Biochemist: The target is an NlpC/P60 domain-containing protein from Alphaproteobacteria.

Target sequence: MTGRCCLSEEDCMSSINTHVLTLAEGWIGTPYRHQASTKGVGCDCLGLVRGIWRELYGQEPEVTPAYAPDWAERSGEDRLIEAAGRHFTLIDSLGEALPGDLLVFRFRAHYAAKHLGLLAADQHFIHAYEQAAVVRSALVPAWQRRVAGVYRFPEK

Starting antibody Fv: VH: QVQLVQSGAEVKKPGSSVKVSCKASGYTFTNDYSNWVRQAPGQGLEWMGWITPESGLTYYNPKFKGRVTITADKSTSTAYMELSSLRSEDTAVYYCARGDTDRFSDYWGQGTTVTVSS VL: DIVMTQSPDSLAVSLGERATINCRSSQSLLDDNGINAVEWYQQKPGQPPKLLIYKASNRFSGVPDRFSGSGSGTDFTLTISSLQAEDVAVYYCFHDKSSPTTFGGGTKVEIK

Predicted structure:
Amino acid sequence: MTGRCCLSEEDCMSSINTHVLTLAEGWIGTPYRHQASTKGVGCDCLGLVRGIWRELYGQEPEVTPAYAPDWAERSGEDRLIEAAGRHFTLIDSLGEALPGDLLVFRFRAHYAAKHLGLLAADQHFIHAYEQAAVVRSALVPAWQRRVAGVYRFPEK
Amino acid sequence: QVQLVQSGAEVKKPGSSVKVSCKASGYTFTNDYSNWVRQAPGQGLEWMGWITPESGLTYYNPKFKGRVTITADKSTSTAYMELSSLRSEDTAVYYCARGDTDRFSDYWGQGTTVTVSS
Amino acid sequence: DIVMTQSPDSLAVSLGERATINCRSSQSLLDDNGINAVEWYQQKPGQPPKLLIYKASNRFSGVPDRFSGSGSGTDFTLTISSLQAEDVAVYYCFHDKSSPTTFGGGTKVEIK
């Protein structure tokens, strides 16, 4: 469509970010399922991001091997940060994050990153919450300080 | 045994910048967060921003957006706060503090007095 | 922004008596996990603040038992059950519920 959402070039959200957020909202209510990535049926935090990626680009960024629920901590590797760096554009400050950006969480600063979510409007984020579903949660300061990285989906 | 030692007092002219340092010891600098809080004379406390030294990720109070820059040097366990375009109302004591997942700021530096006058 | 309103602005209490400081927030400070994101700080003249209470009611390490925090939602209280001479200070409430995090205006506690 020809209309734009803003009156100045500096106020526009990325068109990819708007698309990501719309897709992520469609996943809300998907039950939590380890290693799953099927909208409305089941996903985990990685499966949510994988599902959105498939809907955006037609294929996943890389093959995901089978993994245990504690895979990030057991490996001792920071695999979520490494994967994000391979496929996404790094955003340097949380204050520069836009709705639709990927949030990578670490529960302790010295632990491997363990969780993923998508920034939403009104200081909320969308994530697959263990033993529940894909939900919208408030991005309270305690969650903000757990953010280990902010990443933007690539155009196209 | 946790210590946060800040750089000394500064006197600045309006329009200039100040950079305050905060050297951490007695804990693993990259395990926690560094917060910056200021206090104008006779007034309350005002949060400025935080940094996670491990990743370098920052978040700033919008009141200071565009004027405050927080950085960390992991090799020296030192956080820095730079405030630019100083005004007389920026005269304050500037504190760094350590925070973790449960607490906003459990250990504080001694404070750095910055005086902005013409 | 969440506004933290403290009362009273100043308080004079006799040694050994109870001091009660109130803090009201403009929005609920109860988060999605059932935690009240409230902290209390003590600041003596010429010193940095010291953490007393976090998560509304948890005493920080080394804080005497006479300090307690209570409340939920929008109304919170710091209580000093038996005021000591070394408790003369300004006390600040603080919320960690949303950004920007903000402090109350402070309550000066003095000996009557």
């Amino acid at each position: 469509m020809t209309g734009r959402c803003c009156l100045s070039e500096e106020d526009c959200m990325s068109s990819i970010n708007t698309h990501v957020l719309t897709l992520a909202e469609g996943w809300i209510g998907t039950p939590y399922r380890h290693q799953a990535s099927t909208k409305g049926v089941g996903c985990d935090c990685l499966g949510l991001v994988r599902g959105i990626w498939r809907e955006l680009y037609g294929q996943e960024p890389e093959v995901t091997p089978a993994y245990a629920p504690d895979w990030a901590e057991r490996s001792g590797e920071d695999r979520l940060i490494e994967a994000a760096g391979r496929h996404f554009t790094l955003i340097d400050s949380l204050g520069e994050a836009l709705p639709g950006d990927l949030l990578v969480f670490r529960f302790r600063a010295h632990y491997a990153a363990k969780h993923l979510g998508l920034l939403a409007a009104d200081q909320h984020f969308i994530h697959a919450y263990e033993q529940a579903a894909v939900v919208r949660s408030a991005l309270v300061p305690a969650w903000q300080r757990r953010v280990a990285g902010v990443y933007r989906f690539p155009e196209k | 045994q946790v210590q946060l030692v800040q750089s000394g007092a500064e006197v600045k002219k309006p329009g200039s910048s100040v950079k305050v340092s905060c050297k951490a010891s007695g804990y693993t600098f990259t395990n926690d967060y560094s917060n910056w809080v200021r206090q104008a004379p006779g007034q309350g406390l005002e949060w400025m921003g935080w940094i996670t030294p491990e990743s370098g990720l920052t978040y700033y109070n919008p009141k200071f957006k565009g004027r405050v820059t927080i950085t960390a040097d992991k090799s020296t366990s030192t956080a820095y706060m730079e405030l630019s375009s100083l005004r007389s109302e920026d005269t304050a004591v500037y504190y760094c503090a350590r925070g973790d997942t449960d607490r906003f700021s459990d250990y504080w530096g001694q404070g750095t007095t910055v005086t902005v006058s013409s | 922004d969440i506004v933290m309103t403290q009362s009273p602005d100043s308080l004079a209490v006799s040694l050994g008596e109870r001091a009660t400081i109130n803090c009201r927030s403009s929005q609920s400070l109860l988060d999605d996990n059932g935690i009240n994101a409230v902290e209390w700080y003590q600041q003596k003249p010429g010193q940095p603040p010291k953490l007393l209470i976090y998560k509304a009611s948890n005493r920080f390490s080394g804080v005497p038992d006479r300090f307690s925090g209570s409340g939920s939602g929008t109304d919170f209280t710091l209580t000093i059950s038996s005021l000591q001479a070394e408790d003369v200070a300004v006390y600040y409430c603080f919320h960690d519920k949303s950004s920007p995090t903000t402090f109350g205006g402070g309550t000066k506690v003095e000996i009557k």

Structural biologist: All structures and outcomes here are computed, so every statement about binding is a prediction from a modelled interface, not a measurement.

Biochemist: Numbering each chain sequentially, what happens with VH p.Trp50Arg plus VH p.Thr58Asn?

Structural biologist: In CDR-H2, Trp50 rests against target Leu94, Gln144 and Arg145, while Thr58 hydrogen-bonds to target Ser93 and Leu94. The mutant is predicted to bind more weakly. It has no reliable pose, so its contacts are unknown, and either replacement could be responsible.

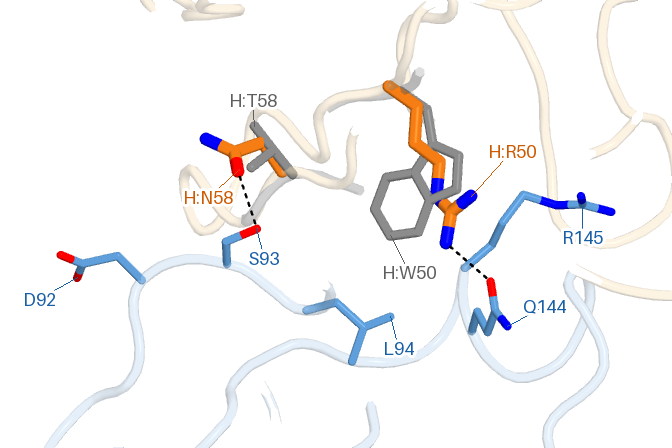
VH p.Trp50Arg and p.Thr58Asn near target Ser93, Leu94, Gln144 and Arg145, with old side chains gray, new ones orange and target residues blue. In every panel, a dashed line is a polar contact in that particular model; some don't hold up in repeat predictions, and the text doesn't count them.

Biochemist: And VH p.Tyr59Asn with VL p.Asp96Tyr?

Structural biologist: Tyr59 lies against target Leu94, Gly95 and Gln144. Asp96, in CDR-L3, touches target Pro141 and forms a salt bridge with Arg145. The calculation strongly disfavors this pair. No dependable pose emerges, but giving up both an aromatic surface and a charge partner plausibly explains it.

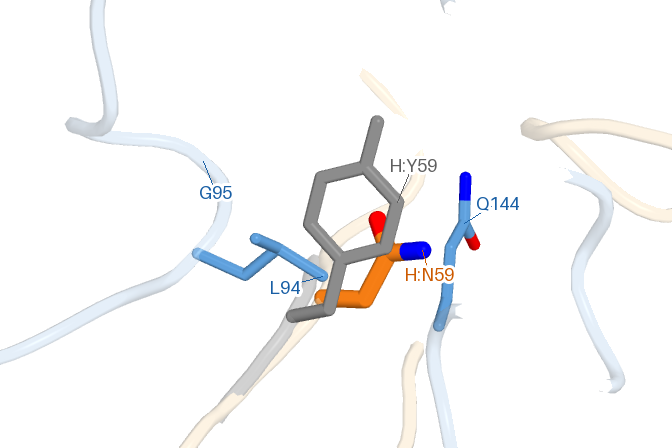
VH p.Tyr59Asn, overlaid on the earlier design's pose, beside target Leu94, Gly95 and Gln144.

Biochemist: What about VH p.Trp50Glu alone?

Structural biologist: This replaces the ring lying against target Leu94, Gln144 and Arg145. It is predicted to bind far worse, and its placement is uncertain. Glutamate could in principle pair with Arg145, but the site probably needs tryptophan's broad, mostly nonpolar face.

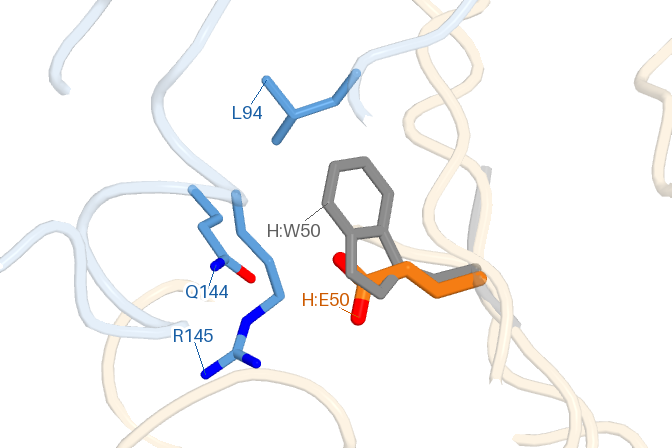
VH p.Trp50Glu, overlaid on the earlier design's pose, beside target Leu94, Gln144 and Arg145.

Biochemist: How does VH p.Asp32Tyr with VL p.Asp31Gln fare?

Structural biologist: VH Asp32, in CDR-H1, has no consistent target contact, and VL Asp31, in CDR-L1, grazes target Val140. The modelled interface improves, making this the running best. Gln31 packs against Val140, while Tyr32 just brushes target Ala109. In CDR-H3, the Asp100 backbone gains a hydrogen bond to target Arg145, and Thr101 settles against target Arg146. A neutral side chain may suit the valine better than a carboxylate, though neither replacement is isolated.

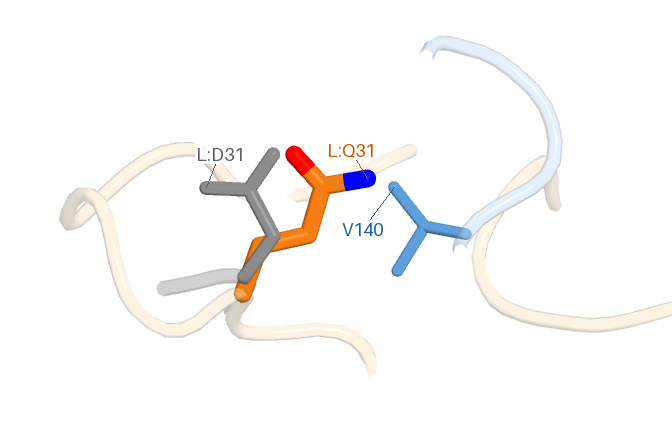
VL p.Asp31Gln beside target Val140.

Biochemist: On that background, what does VH p.Thr52Asn do?

Structural biologist: Thr52, in CDR-H2, only skims target Arg145 and Val147. The replacement is predicted to be beneficial and joins the running best. Asn52 hydrogen-bonds to the target Val147 backbone, and VH Ser55 gains a bond to the target Ala148 backbone. The amide apparently reaches main-chain groups that threonine cannot.

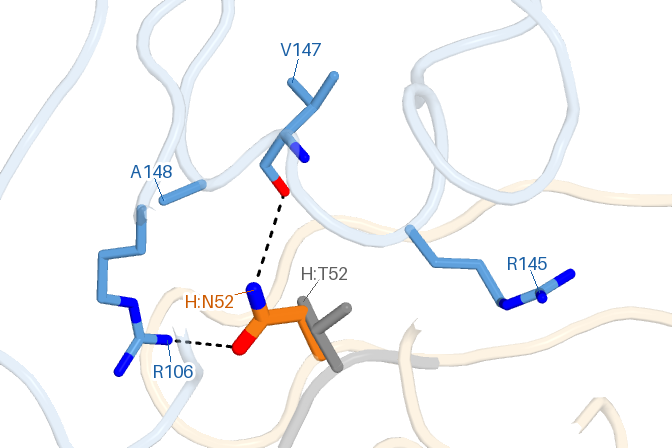
VH p.Thr52Asn among target Arg106, Arg145, Val147 and Ala148.

Biochemist: What if VH p.Asn52Asp accompanies VH p.Thr58Pro?

Structural biologist: Asn52 holds the target Val147 backbone. Thr58 now bonds main chain to main chain with target Asp92 and Leu94, and also bonds to Ser93. Predicted binding is much weaker. Asp52 trades its hydrogen bond for a salt bridge with target Arg106, Pro58 makes only glancing contacts, and VH Trp50, Leu57 and Thr101 each lose contact in places. Proline lacks both a backbone NH and a hydroxyl, which may outweigh the new charge pair.

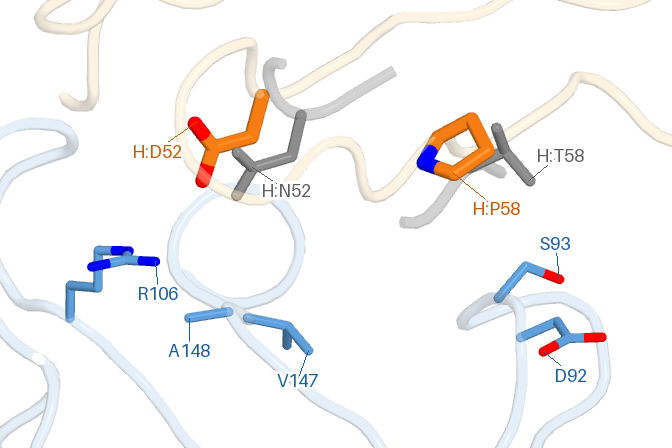
VH p.Asn52Asp and p.Thr58Pro near target Asp92, Ser93, Arg106, Val147 and Ala148.

Biochemist: And VH p.Thr30Met with VH p.Thr58Gly?

Structural biologist: Thr30, in CDR-H1, grazes target Ala109, while Thr58 bonds along target Asp92 to Leu94. The modelled interface deteriorates sharply. Met30 still just grazes Ala109, but Gly58 keeps none of the bonds, and VH Ser55, Leu57 and Thr101 lose contacts too. Threonine may both supply a hydroxyl and steady the backbone, although position 58 is never changed alone.

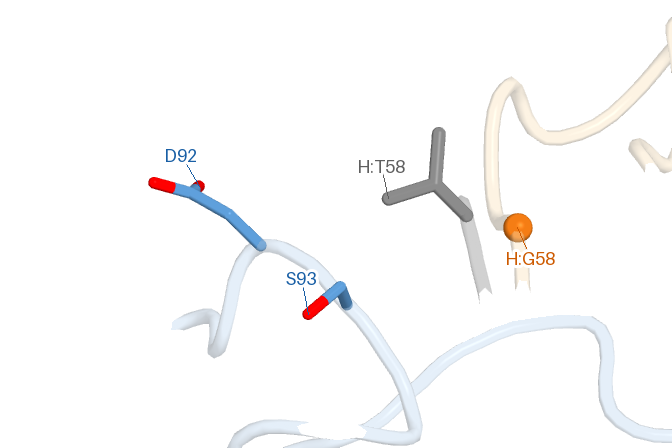
VH p.Thr58Gly beside target Asp92 and Ser93.

Biochemist: What comes of VL p.Thr101Val?

Structural biologist: This CDR-L3 threonine sits against target Pro141. The replacement is predicted to be neutral, so the running best stays. Valine has nearly the same shape and packs in the same place, suggesting that the hydroxyl contributes little.

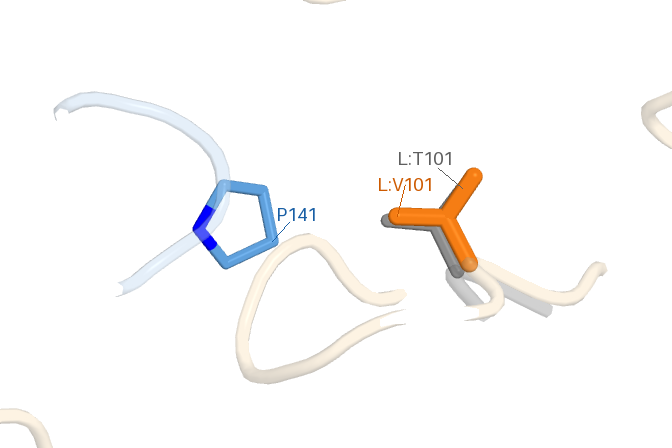
VL p.Thr101Val beside target Pro141.

Biochemist: And VH p.Leu57Phe?

Structural biologist: Leu57, in CDR-H2, nestles against target Ser93, Val147 and Val150. The mutant is predicted to bind far more weakly. Phenylalanine keeps those neighbors and adds target Asp92, Leu94, Ala148 and Gly149. However, VH Trp50 leaves Leu94, Ser55 loses its bond to Ala148, and Thr58 loses its bond to Asp92. The larger ring probably wedges the loop out of position.

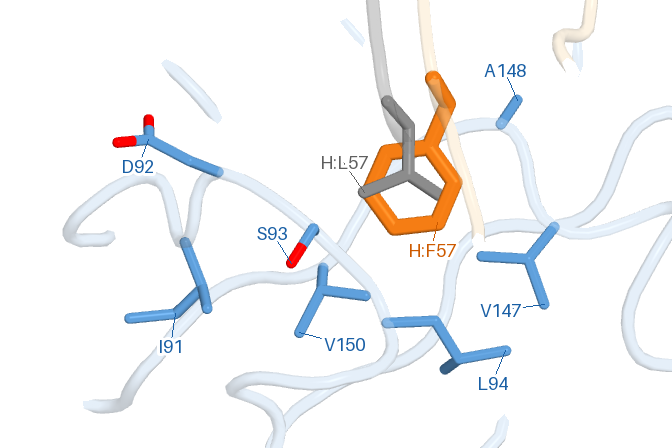
VH p.Leu57Phe among target Asp92, Ser93, Leu94, Val147, Ala148 and Val150.

Biochemist: What happens with VH p.Tyr33Gln?

Structural biologist: Tyr33, in CDR-H1, leans on target Arg145. Predicted binding is about the same, and tyrosine stays. Gln33 keeps that packing and hydrogen-bonds to the Arg145 backbone, while VH Leu57 picks up target Ala148. These gains may simply offset the lost ring, which appears dispensable.

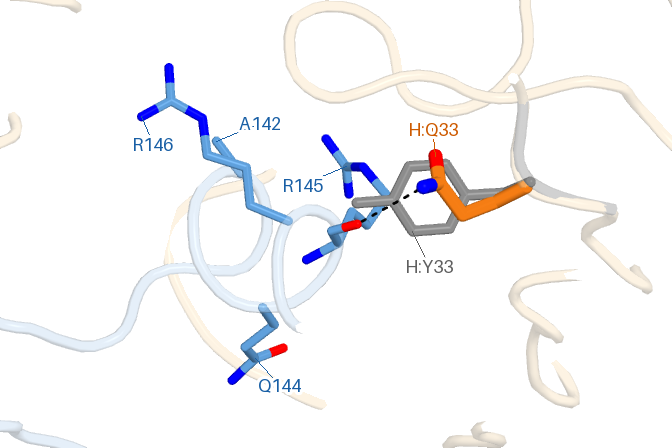
VH p.Tyr33Gln near target Ala142, Gln144, Arg145 and Arg146.

Biochemist: How about VH p.Phe104Ile with VL p.Ser98Leu?

Structural biologist: Phe104, in CDR-H3, brushes target Arg145, and Ser98, in CDR-L3, brushes target Gln123 and Pro141. The pair is disfavored by the calculation. Ile104 packs against Arg145, Leu98 against Gln123, and the VL Ser99 backbone bonds to Gln123. Yet VH Ser55 and Thr58 lose their bonds to target Ala148 and Asp92, so the new packing may come at the expense of CDR-H2.

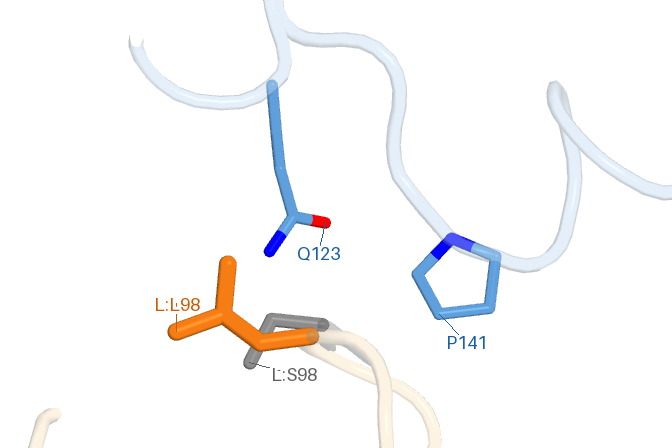
VL p.Ser98Leu beside target Gln123 and Pro141.

Biochemist: And VH p.Tyr33Glu with VL p.Ser98Pro?

Structural biologist: Tyr33 rests on target Arg145, and Ser98 skims target Gln123 and Pro141. This combination is predicted to be strongly deleterious. Glu33 touches Arg145 without forming a salt bridge, and Pro98 meets target Gln123 and Gln144. Despite some added packing elsewhere, VH Trp50 comes away from Gln144 and Arg145, and VH Thr58 loses its side-chain bond to target Ser93. Either replacement might disturb the fit around these anchors.

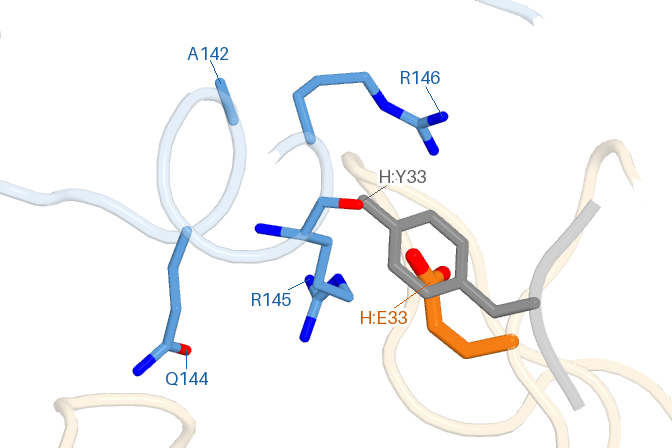
VH p.Tyr33Glu near target Ala142, Gln144, Arg145 and Arg146.

Biochemist: What does VH p.Asn31Tyr with VH p.Phe104Thr give?

Structural biologist: In the running best, Asn31 of CDR-H1 lightly touches target Ala109 and His110, and Phe104 grazes target Arg145. The mutant is predicted to bind worse. Tyr31 packs against His110 and Thr104 still grazes Arg145, but VH Thr101 loses a backbone hydrogen bond to that arginine. Phe104 may support the surrounding loops, since both mutants replacing it are disfavored, though each carries another replacement.

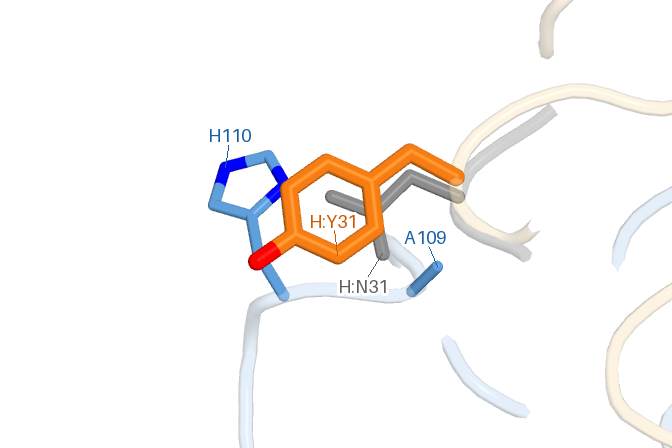
VH p.Asn31Tyr beside target Ala109 and His110.

Biochemist: And VH p.Tyr33Arg with VL p.Ser98Arg?

Structural biologist: Again, Tyr33 lies against target Arg145, and Ser98 makes slight contact with target Gln123 and Pro141. This mutant is predicted to bind more tightly and becomes the running best. Arg33 packs along Arg145 and hydrogen-bonds to its backbone. Arg98 forms a salt bridge with target Asp122 and lies against Gln123. The VL Ser99 backbone also bonds to Gln123, while VL Asp96 lets go of Pro141. The salt bridge is an attractive explanation, since glutamine at VH 33 makes similar contacts without a predicted gain, but neither arginine is isolated.

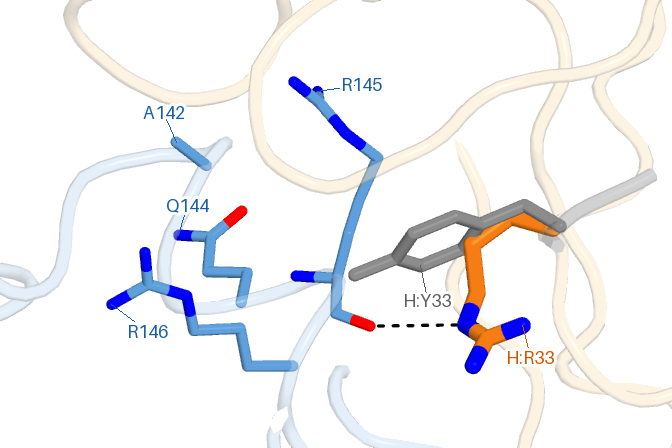
VH p.Tyr33Arg near target Ala142, Gln144, Arg145 and Arg146.

Biochemist: Which design is best overall?

Structural biologist: That one, carrying VH p.Asp32Tyr, p.Tyr33Arg and p.Thr52Asn with VL p.Asp31Gln and p.Ser98Arg. It is predicted to bind far better than the starting design, and its interface is modelled with confidence.

Final sequences: VH: QVQLVQSGAEVKKPGSSVKVSCKASGYTFTNYRSNWVRQAPGQGLEWMGWINPESGLTYYNPKFKGRVTITADKSTSTAYMELSSLRSEDTAVYYCARGDTDRFSDYWGQGTTVTVSS VL: DIVMTQSPDSLAVSLGERATINCRSSQSLLQDNGINAVEWYQQKPGQPPKLLIYKASNRFSGVPDRFSGSGSGTDFTLTISSLQAEDVAVYYCFHDKRSPTTFGGGTKVEIK

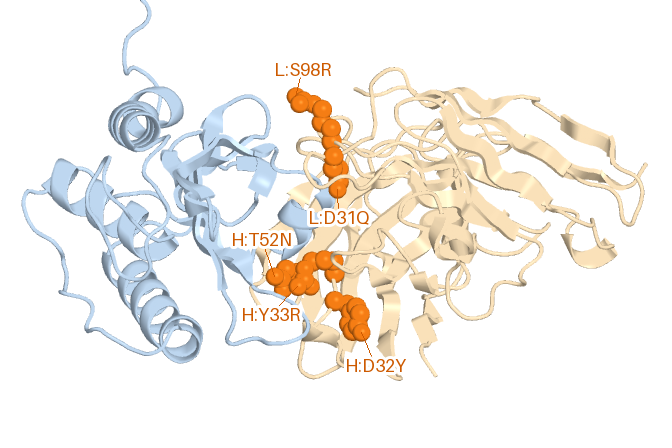
The whole final complex, with the target pale blue, the binder pale orange and side chains that differ from the start as orange spheres.

Biochemist: So what does this target want from a binder?

Structural biologist: The predictions favor a CDR-H2 fitted closely to target Asp92 through Gly95 and Gln144 through Val150. That means aromatic faces at VH Trp50 and Tyr59, a moderately sized aliphatic side chain at Leu57, and hydrogen bonding from Asn52, Ser55 and Thr58.

They also favor surrounding target Arg145 with a long hydrogen-bond donor at VH 33, the backbones of VH Asp100 and Thr101, and the carboxylate of VL Asp96. Elsewhere in VL, the preferred design has neutral Gln31 against target Val140, Arg98 reaching target Asp122, and Ser99 bonding to target Gln123 and Gln144. Either threonine or valine at VL 101 suits target Pro141.

The calculations argue against glutamate at VH 50 and phenylalanine at VH 57. Less directly, from paired replacements, they discourage changing VH Thr58, Tyr59, Phe104 or VL Asp96, or combining glutamate at VH 33 with proline at VL 98. Extra contacts tend to be favored only when the CDR-H2 packing and hydrogen bonds survive.